An arginine stands at the end of a helix on our target, offering both a positive charge and a long hydrocarbon stem. Beside it run methionines and leucines, and beyond those lies a cluster of glutamates. The protein is a tyrosine specific protein phosphatases domain-containing protein from Acidilobus, and our sequence may be just one domain of it.

Here is the target: MREGPAEVVPGLYAGPGCVDLEEWGVDVSLIVTLDPTCPAEHPRARRVVYPVRDMEVEPVRNVAMAMASIARELERGGKVYVHCYAGCGRTGTVVSGYLVLFKGMSPEEAVQAFEAVRGCGPESEEQLMFLDLLHLMRKRMGPWDVIRELAGSLGLGDLMGRA

And here is the starting design, a 77-residue minibinder: MRKIESYEDYLEQFREYSEKAEEIADRLEEAIERYNNAPDDPEAEEEVQELARQLIDLFLEMAEAFRQLRRLEEARR

Modelled complex:
Amino acid sequence: MREGPAEVVPGLYAGPGCVDLEEWGVDVSLIVTLDPTCPAEHPRARRVVYPVRDMEVEPVRNVAMAMASIARELERGGKVYVHCYAGCGRTGTVVSGYLVLFKGMSPEEAVQAFEAVRGCGPESEEQLMFLDLLHLMRKRMGPWDVIRELAGSLGLGDLMGRA
Amino acid sequence: MRKIESYEDYLEQFREYSEKAEEIADRLEEAIERYNNAPDDPEAEEEVQELARQLIDLFLEMAEAFRQLRRLEEARR
């Protein structure tokens, strides 16, 4: 089941690029684009672009900012569509990471929740190990503290203002 | 980090990562307890931040090992 947009948890959608979200009946206020090659489109949605390398979590600051963008938008009552090219590996990693940090899921629970609606998920050991890192850190600190450390470890979080 | 020239190099790196990550995570837990008991102590807060940074840096090192393995595998195609 990898054809198109799917709702993973209330208000959070995931899927491929190259789709017209209105044609799919998906009404979101924010699109988080992890691969801008062929973006998903919605005429009224805002967009943030945090490119992530295929099969990886690099740059990790972009993964952190993508997860933060999901959390902020959902907290304010908006709805989010997250995509890369296929909507599997990178998208699955970011969405599963959000579920680990902000919804209290284990990595296994998060990946299963994503795969249940997408039929695919994280594609590499690096991506799965990243979810384990998030879980390890989340057991000890709050989700926004994890985000801050991930963004700051690359030195650029300070330049964009500390969140 | 060792140079990754084989799957065996990668597995050895992963074993070292796994052990060290658990060690750093245990130290982080202890540092957080000290911080919770003394939240006004800047050294306690700094210790938590330093250990979290070490854990992230360790992961990034391991991620690079995996990327080197993938490049070797792609080169064989």

The binder meets the target with two helices, and that arginine, the target's Arg140, faces the first. Every mutation we discuss is in the binder. All the structures and binding effects are inferred by computation, not observed.

## Design 1: E29R

We begin on the binder's first helix, where Glu29 forms a salt bridge with the target's Arg140. Swapping it for arginine gives a predicted loss. Arg29 hardly reaches Arg140, and although the binder's Asp26 picks up a bridge there, trading an attraction for a like charge probably costs more. We keep the starting design.

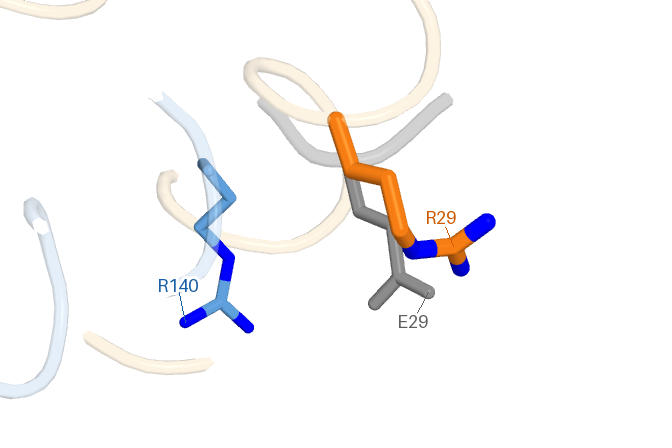
E29R beside Arg140, with the old side chain in gray, the new one in orange and the target in blue. In every panel, a dashed line is a polar contact in that particular model; a bond that most other predictions lack is treated as absent in the text.

## Design 2: Q49R

On the second helix, Gln49 only grazes the target's Glu149. With arginine here, the design scores above the start. Arg49 lies against the target's Arg148 and Glu149 and forms a salt bridge with the glutamate, which seems to outweigh repulsion from Arg148. This becomes the best design so far, and we build on it.

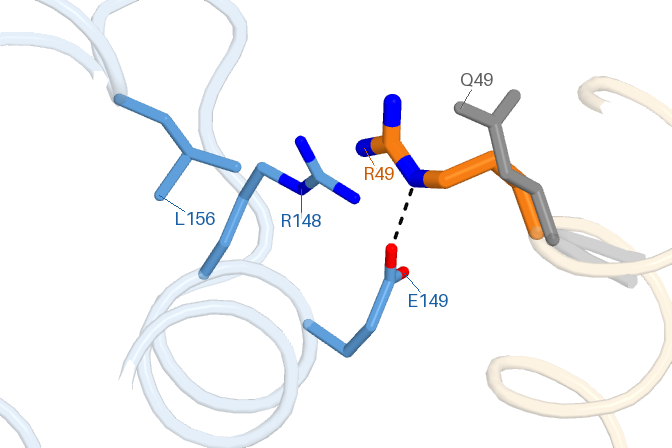
Q49R with the target's Arg148, Glu149 and Leu156.

## Design 3: F14I, I32R, A52K

The binder's Phe14 rests on the target's Met129, Ile32 on its Arg140 and Met141, and Ala52 on its Glu149. Changing all three brings a large predicted loss, with no reliable placement of the binder. Arg32 might be repelled by Arg140, or Lys52 might be too bulky, but we cannot separate the effects.

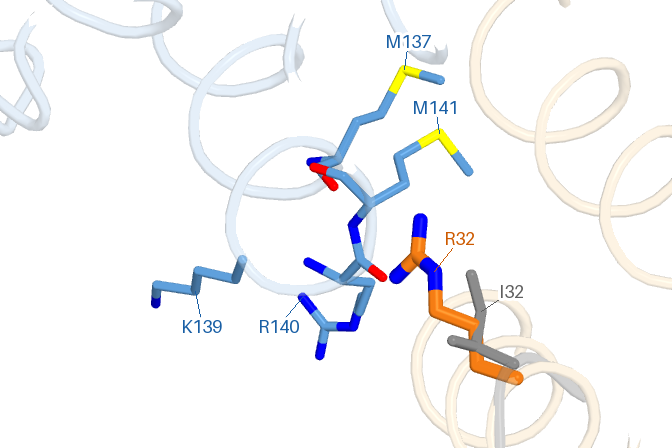
I32R overlaid on the earlier pose, near the target's Met137, Lys139, Arg140 and Met141.

## Design 4: E22R, L28F, I32V

Here the binder's Glu22 just brushes the target's Leu136, while Leu28 touches its Met141 and Ile32 its Arg140 and Met141. The combination scores below the best design so far. Arg22 finds no lasting partner, Phe28 covers Arg140 and Met141, and Val32 keeps only Arg140. The binder's Ala25 also loses its backbone hydrogen bond to Arg140, so the larger ring may be nudging the helix.

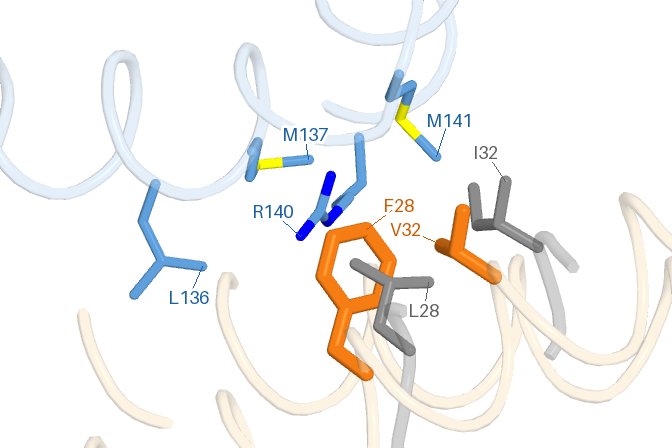
L28F and I32V with the target's Leu136, Met137, Arg140 and Met141.

## Design 5: I56N

The binder's Ile56 nestles against the target's Met137, Glu149 and Leu150. Asparagine in its place produces a large predicted loss, and the binder has no convincing position. A polar amide in these mostly greasy surroundings probably gives up water without finding good partners.

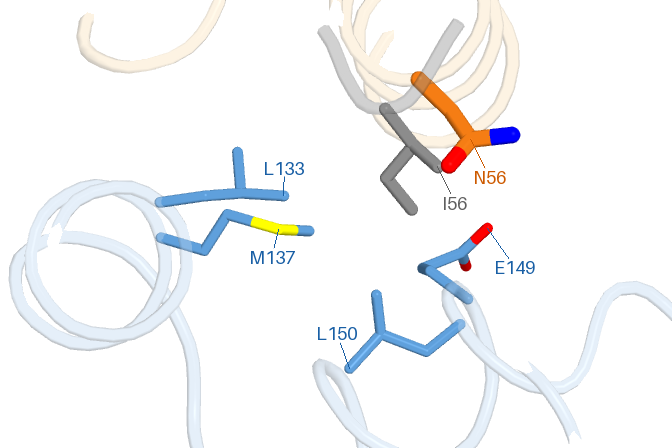
I56N overlaid on the earlier pose, among the target's Leu133, Met137, Glu149 and Leu150.

## Design 6: F14V, R49Q, L55I

These mutations replace Phe14 on the target's Met129, Arg49 with its bridge to the target's Glu149, and Leu55 on the target's Leu133 and Leu136. The design scores far below the best so far. Val14 makes no stable contact, Ile55 keeps both leucines, and the binder's Glu29 loses its bridge to Arg140. Undoing Q49R removes the Glu149 bridge too, which likely explains part of the drop.

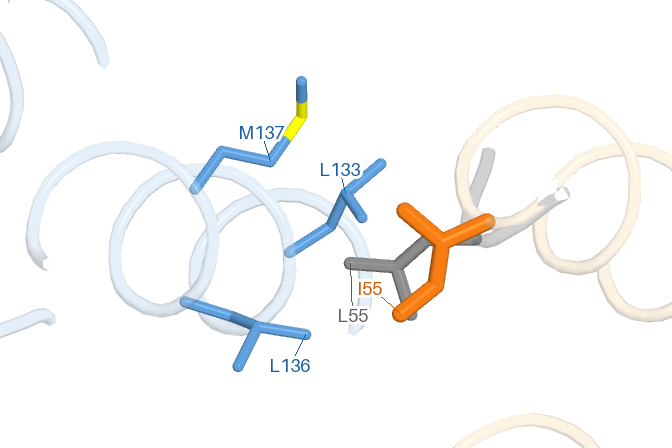
L55I against the target's Leu133, Leu136 and Met137.

## Design 7: A21L, M62S, R67F

The binder's Ala21 skims the target's Leu136, and Met62 leans on its Met129. Arg67 bridges to the target's Glu56, Glu58 and Glu126, despite the target's Arg53 nearby. Replacing the three gives a large predicted loss and an uncertain complex. Losing both charge pairing and nonpolar packing is a plausible cause, though no single mutation is isolated.

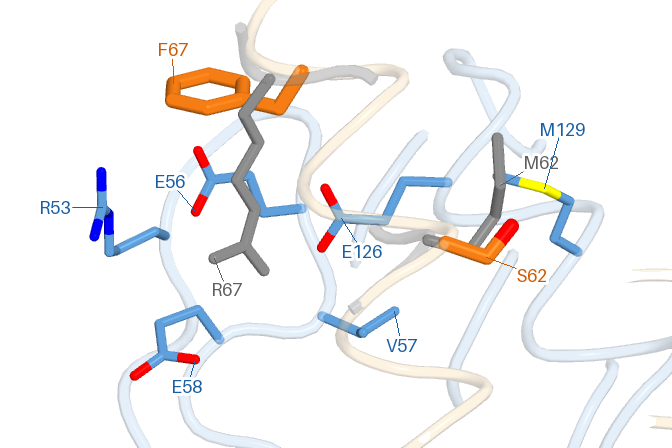
R67F and M62S overlaid on the earlier pose, near the target's Glu56, Glu58, Glu126 and Met129.

## Design 8: I56M, F59I, F66L

Along the second helix, Ile56 meets the target's Met137, Glu149 and Leu150, Phe59 its Val57, Met129, Phe130 and Leu133, and Phe66 its Ser124, Glu125 and Glu126. This set falls far below the best design so far, with no dependable binding position. All the replacements are hydrophobic, which suggests that shape and size matter here too.

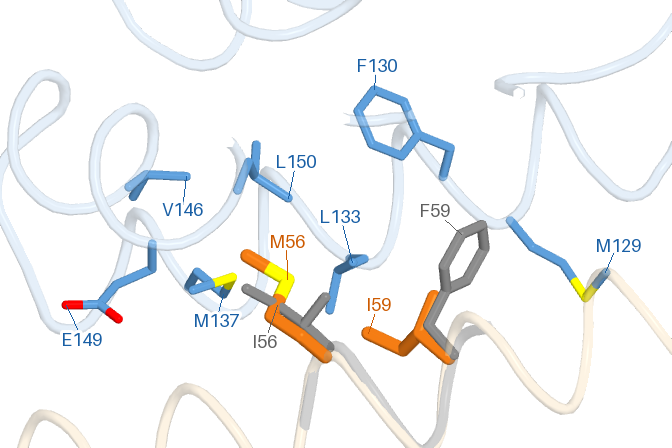
F59I and I56M overlaid on the earlier pose, with the target's Met129, Phe130, Leu133, Met137 and Leu150.

## Design 9: L28M

What about methionine for Leu28, which touches the target's Met141? The prediction is essentially unchanged. Met28 settles on the target's Arg140 instead, apparently exchanging one nonpolar contact for another, and we keep leucine.

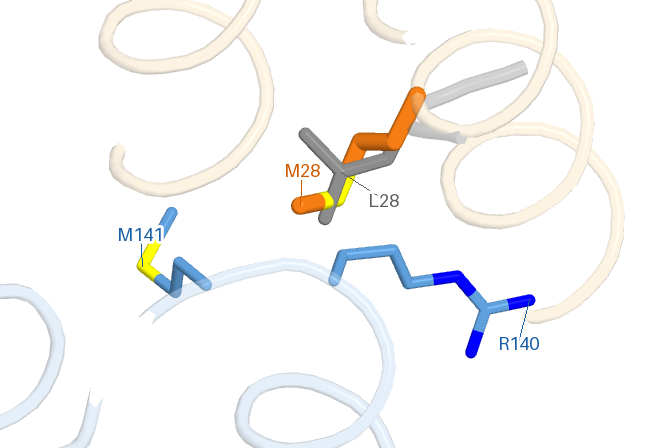
L28M beside the target's Arg140 and Met141.

## Design 10: F14T

Next, threonine alone replaces the Phe14 ring that rests on the target's Met129. The design scores level with the best so far. Thr14 scarcely meets Met129, so the ring's contact seems to contribute little. The mutation is not carried forward.

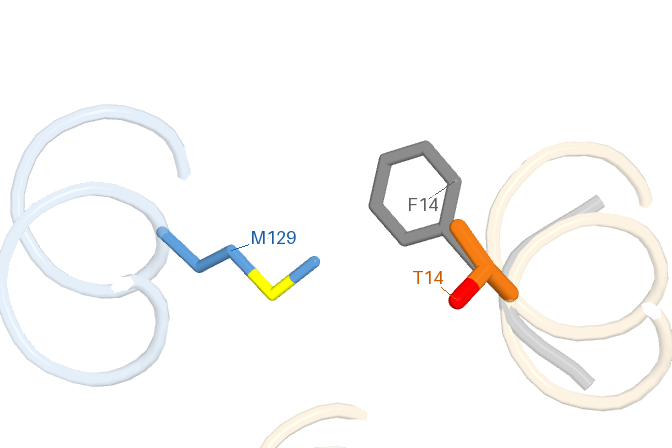
F14T beside the target's Met129.

## Design 11: F14V

Valine now takes the place of Phe14 against the target's Met129. We see no appreciable predicted change, and Phe14 stays. Val14 makes only glancing contact, so polar and nonpolar small residues both appear tolerated. That points to R49Q, L55I or the combination as the trouble in design 6.

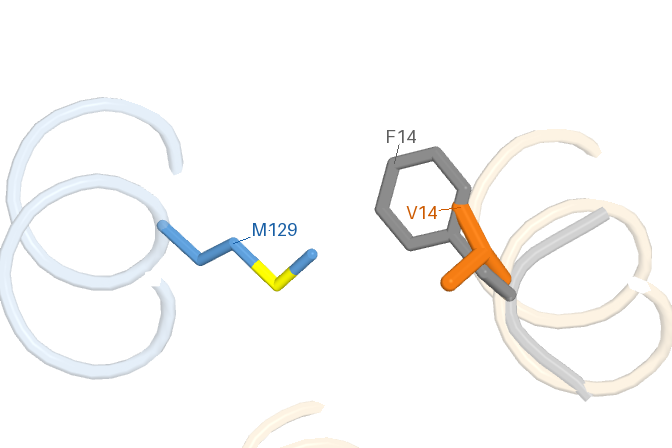
F14V beside the target's Met129.

## Design 12: L28A, E29L, I56Y

The binder's Leu28 touches the target's Met141, Glu29 pairs with its Arg140, and Ile56 sits against its Met137, Glu149 and Leu150. Together these mutations bring a large predicted loss, and the binder cannot be placed with confidence. Tyrosine may crowd the space isoleucine filled, but the design also gives up a charge and some bulk elsewhere.

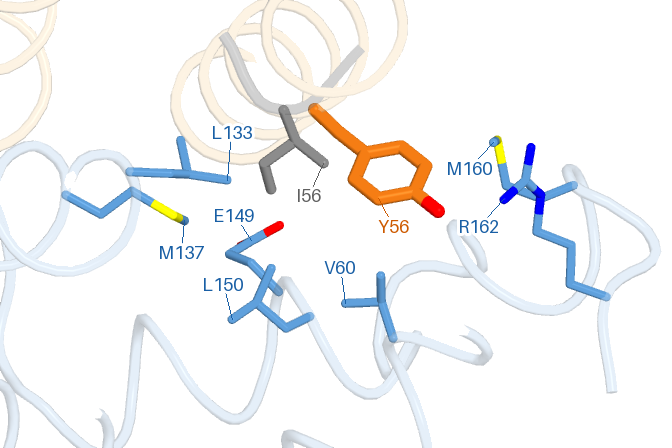
I56Y with the target's Leu133, Met137, Glu149 and Leu150.

## Design 13: F14K, I32V, F66Y

We start from Phe14 on the target's Met129, Ile32 on its Arg140 and Met141, and Phe66 on its Ser124, Glu125 and Glu126. The result is a predicted gain. Lys14 forms a salt bridge with Glu125, Tyr66 keeps the old ring's partners, and Val32 nearly lets go of the target. The new bridge is an appealing explanation, though no mutation is tested alone. All three carry forward in the best design so far.

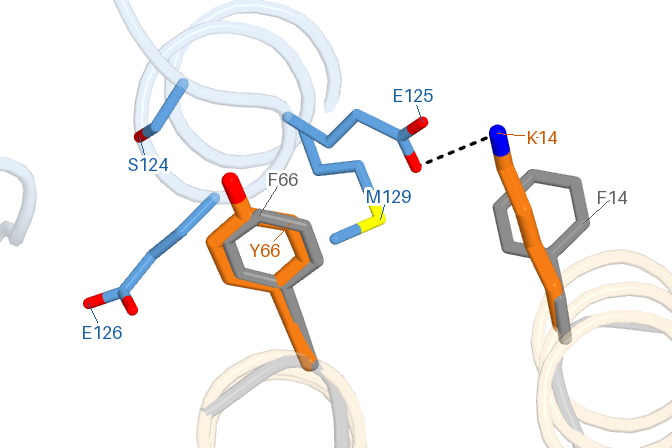
F66Y and F14K with the target's Ser124, Glu125, Glu126 and Met129.

## Design 14: A31L, V48L, F59Y

The binder's Ala31 has no persistent partner, Val48 grazes the target's Met141, and Phe59 lies among its Val57, Met129, Phe130 and Leu133. This design scores below the best so far. Leu31 still finds no steady contact, Leu48 reaches Met141, and Tyr59 adds a hydrogen bond to the backbone of the target's Glu126. The binder's Asp26 loses a bridge to Arg140, however. Burying the hydroxyl may carry a cost, but the contacts do not settle it.

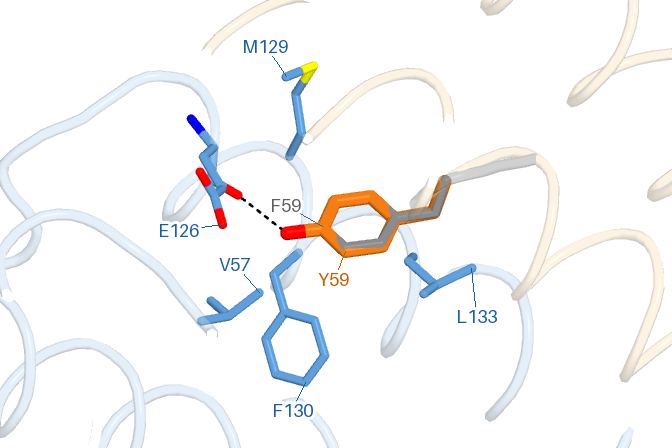
F59Y among the target's Val57, Glu126, Met129, Phe130 and Leu133.

## Design 15: R67M

Methionine replaces Arg67, the binder's link to the target's Glu56, Glu58 and Glu126. We get a predicted loss. Met67 still lies against Glu56, but the salt bridges vanish, suggesting that this acidic patch needs the charge and that a long side chain is not enough.

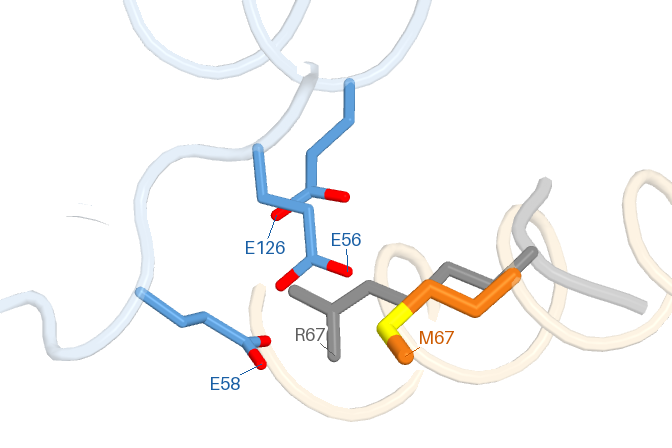
R67M facing the target's Glu56, Glu58 and Glu126.

## Design 16: A25L, L55F, R67A

The binder's Ala25 touches the target's Leu136 and hydrogen bonds through its backbone to Arg140. Leu55 meets the target's Leu133 and Leu136, and Arg67 pairs with the glutamate cluster. The mutated design scores far below the best so far and has no trustworthy pose. Removing the charge probably hurts again, while two larger side chains may crowd Leu136.

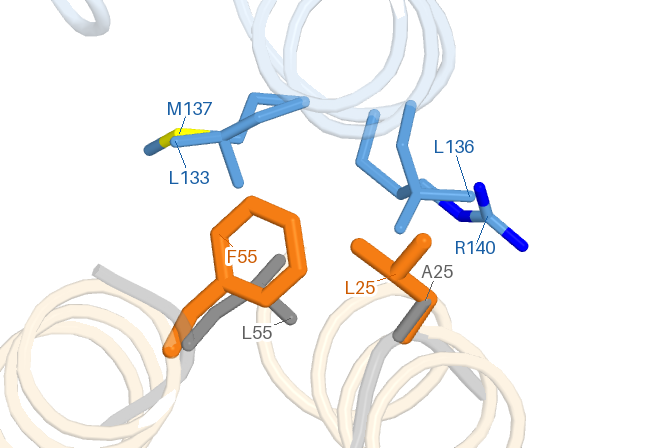
A25L and L55F overlaid on the earlier pose, near the target's Leu133, Leu136, Met137 and Arg140.

## What this target wants

The best overall is design 13, which carries F14K, I32V, Q49R and F66Y. It scores far above the start, with a confidently predicted interface.

Here is its sequence: MRKIESYEDYLEQKREYSEKAEEIADRLEEAVERYNNAPDDPEAEEEVRELARQLIDLFLEMAEAYRQLRRLEEARR

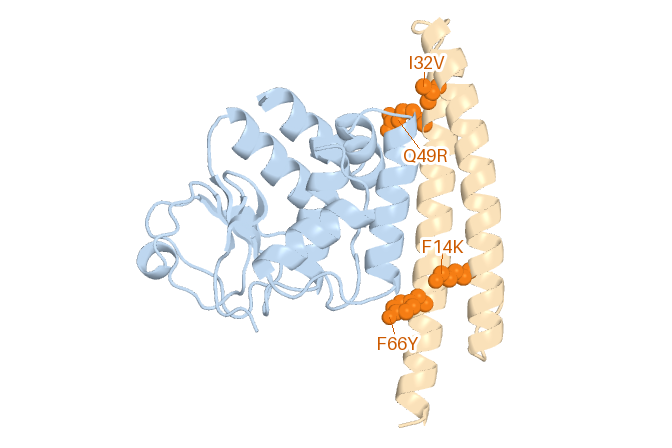
The final complex, with the target in pale blue, the binder in pale orange and the mutated side chains as orange spheres.

The predictions favor a closely fitted hydrophobic center. The binder's Leu55, Ile56, Phe59 and Met62 cover the target's Met129, Phe130, Leu133, Leu136, Met137 and Leu150. The evidence is clearest for Ile56, since the others change only in groups. A small Ala25 and an aromatic ring at binder position 66 flank this center.

Around it, the predictions favor complementary charges: Glu29, supported by Asp26, for the target's Arg140, Arg49 for its Glu149, and Arg67 for its glutamate cluster. The binder's Arg70 also pairs with the target's Glu56, and Lys14 with its Glu125, although position 14 tolerates small residues too.

What the predictions discourage is a polar residue at binder position 56, a positive charge at 29, or loss of the charge at 67. They also counsel caution in reshaping several central side chains at once, even when every replacement is hydrophobic.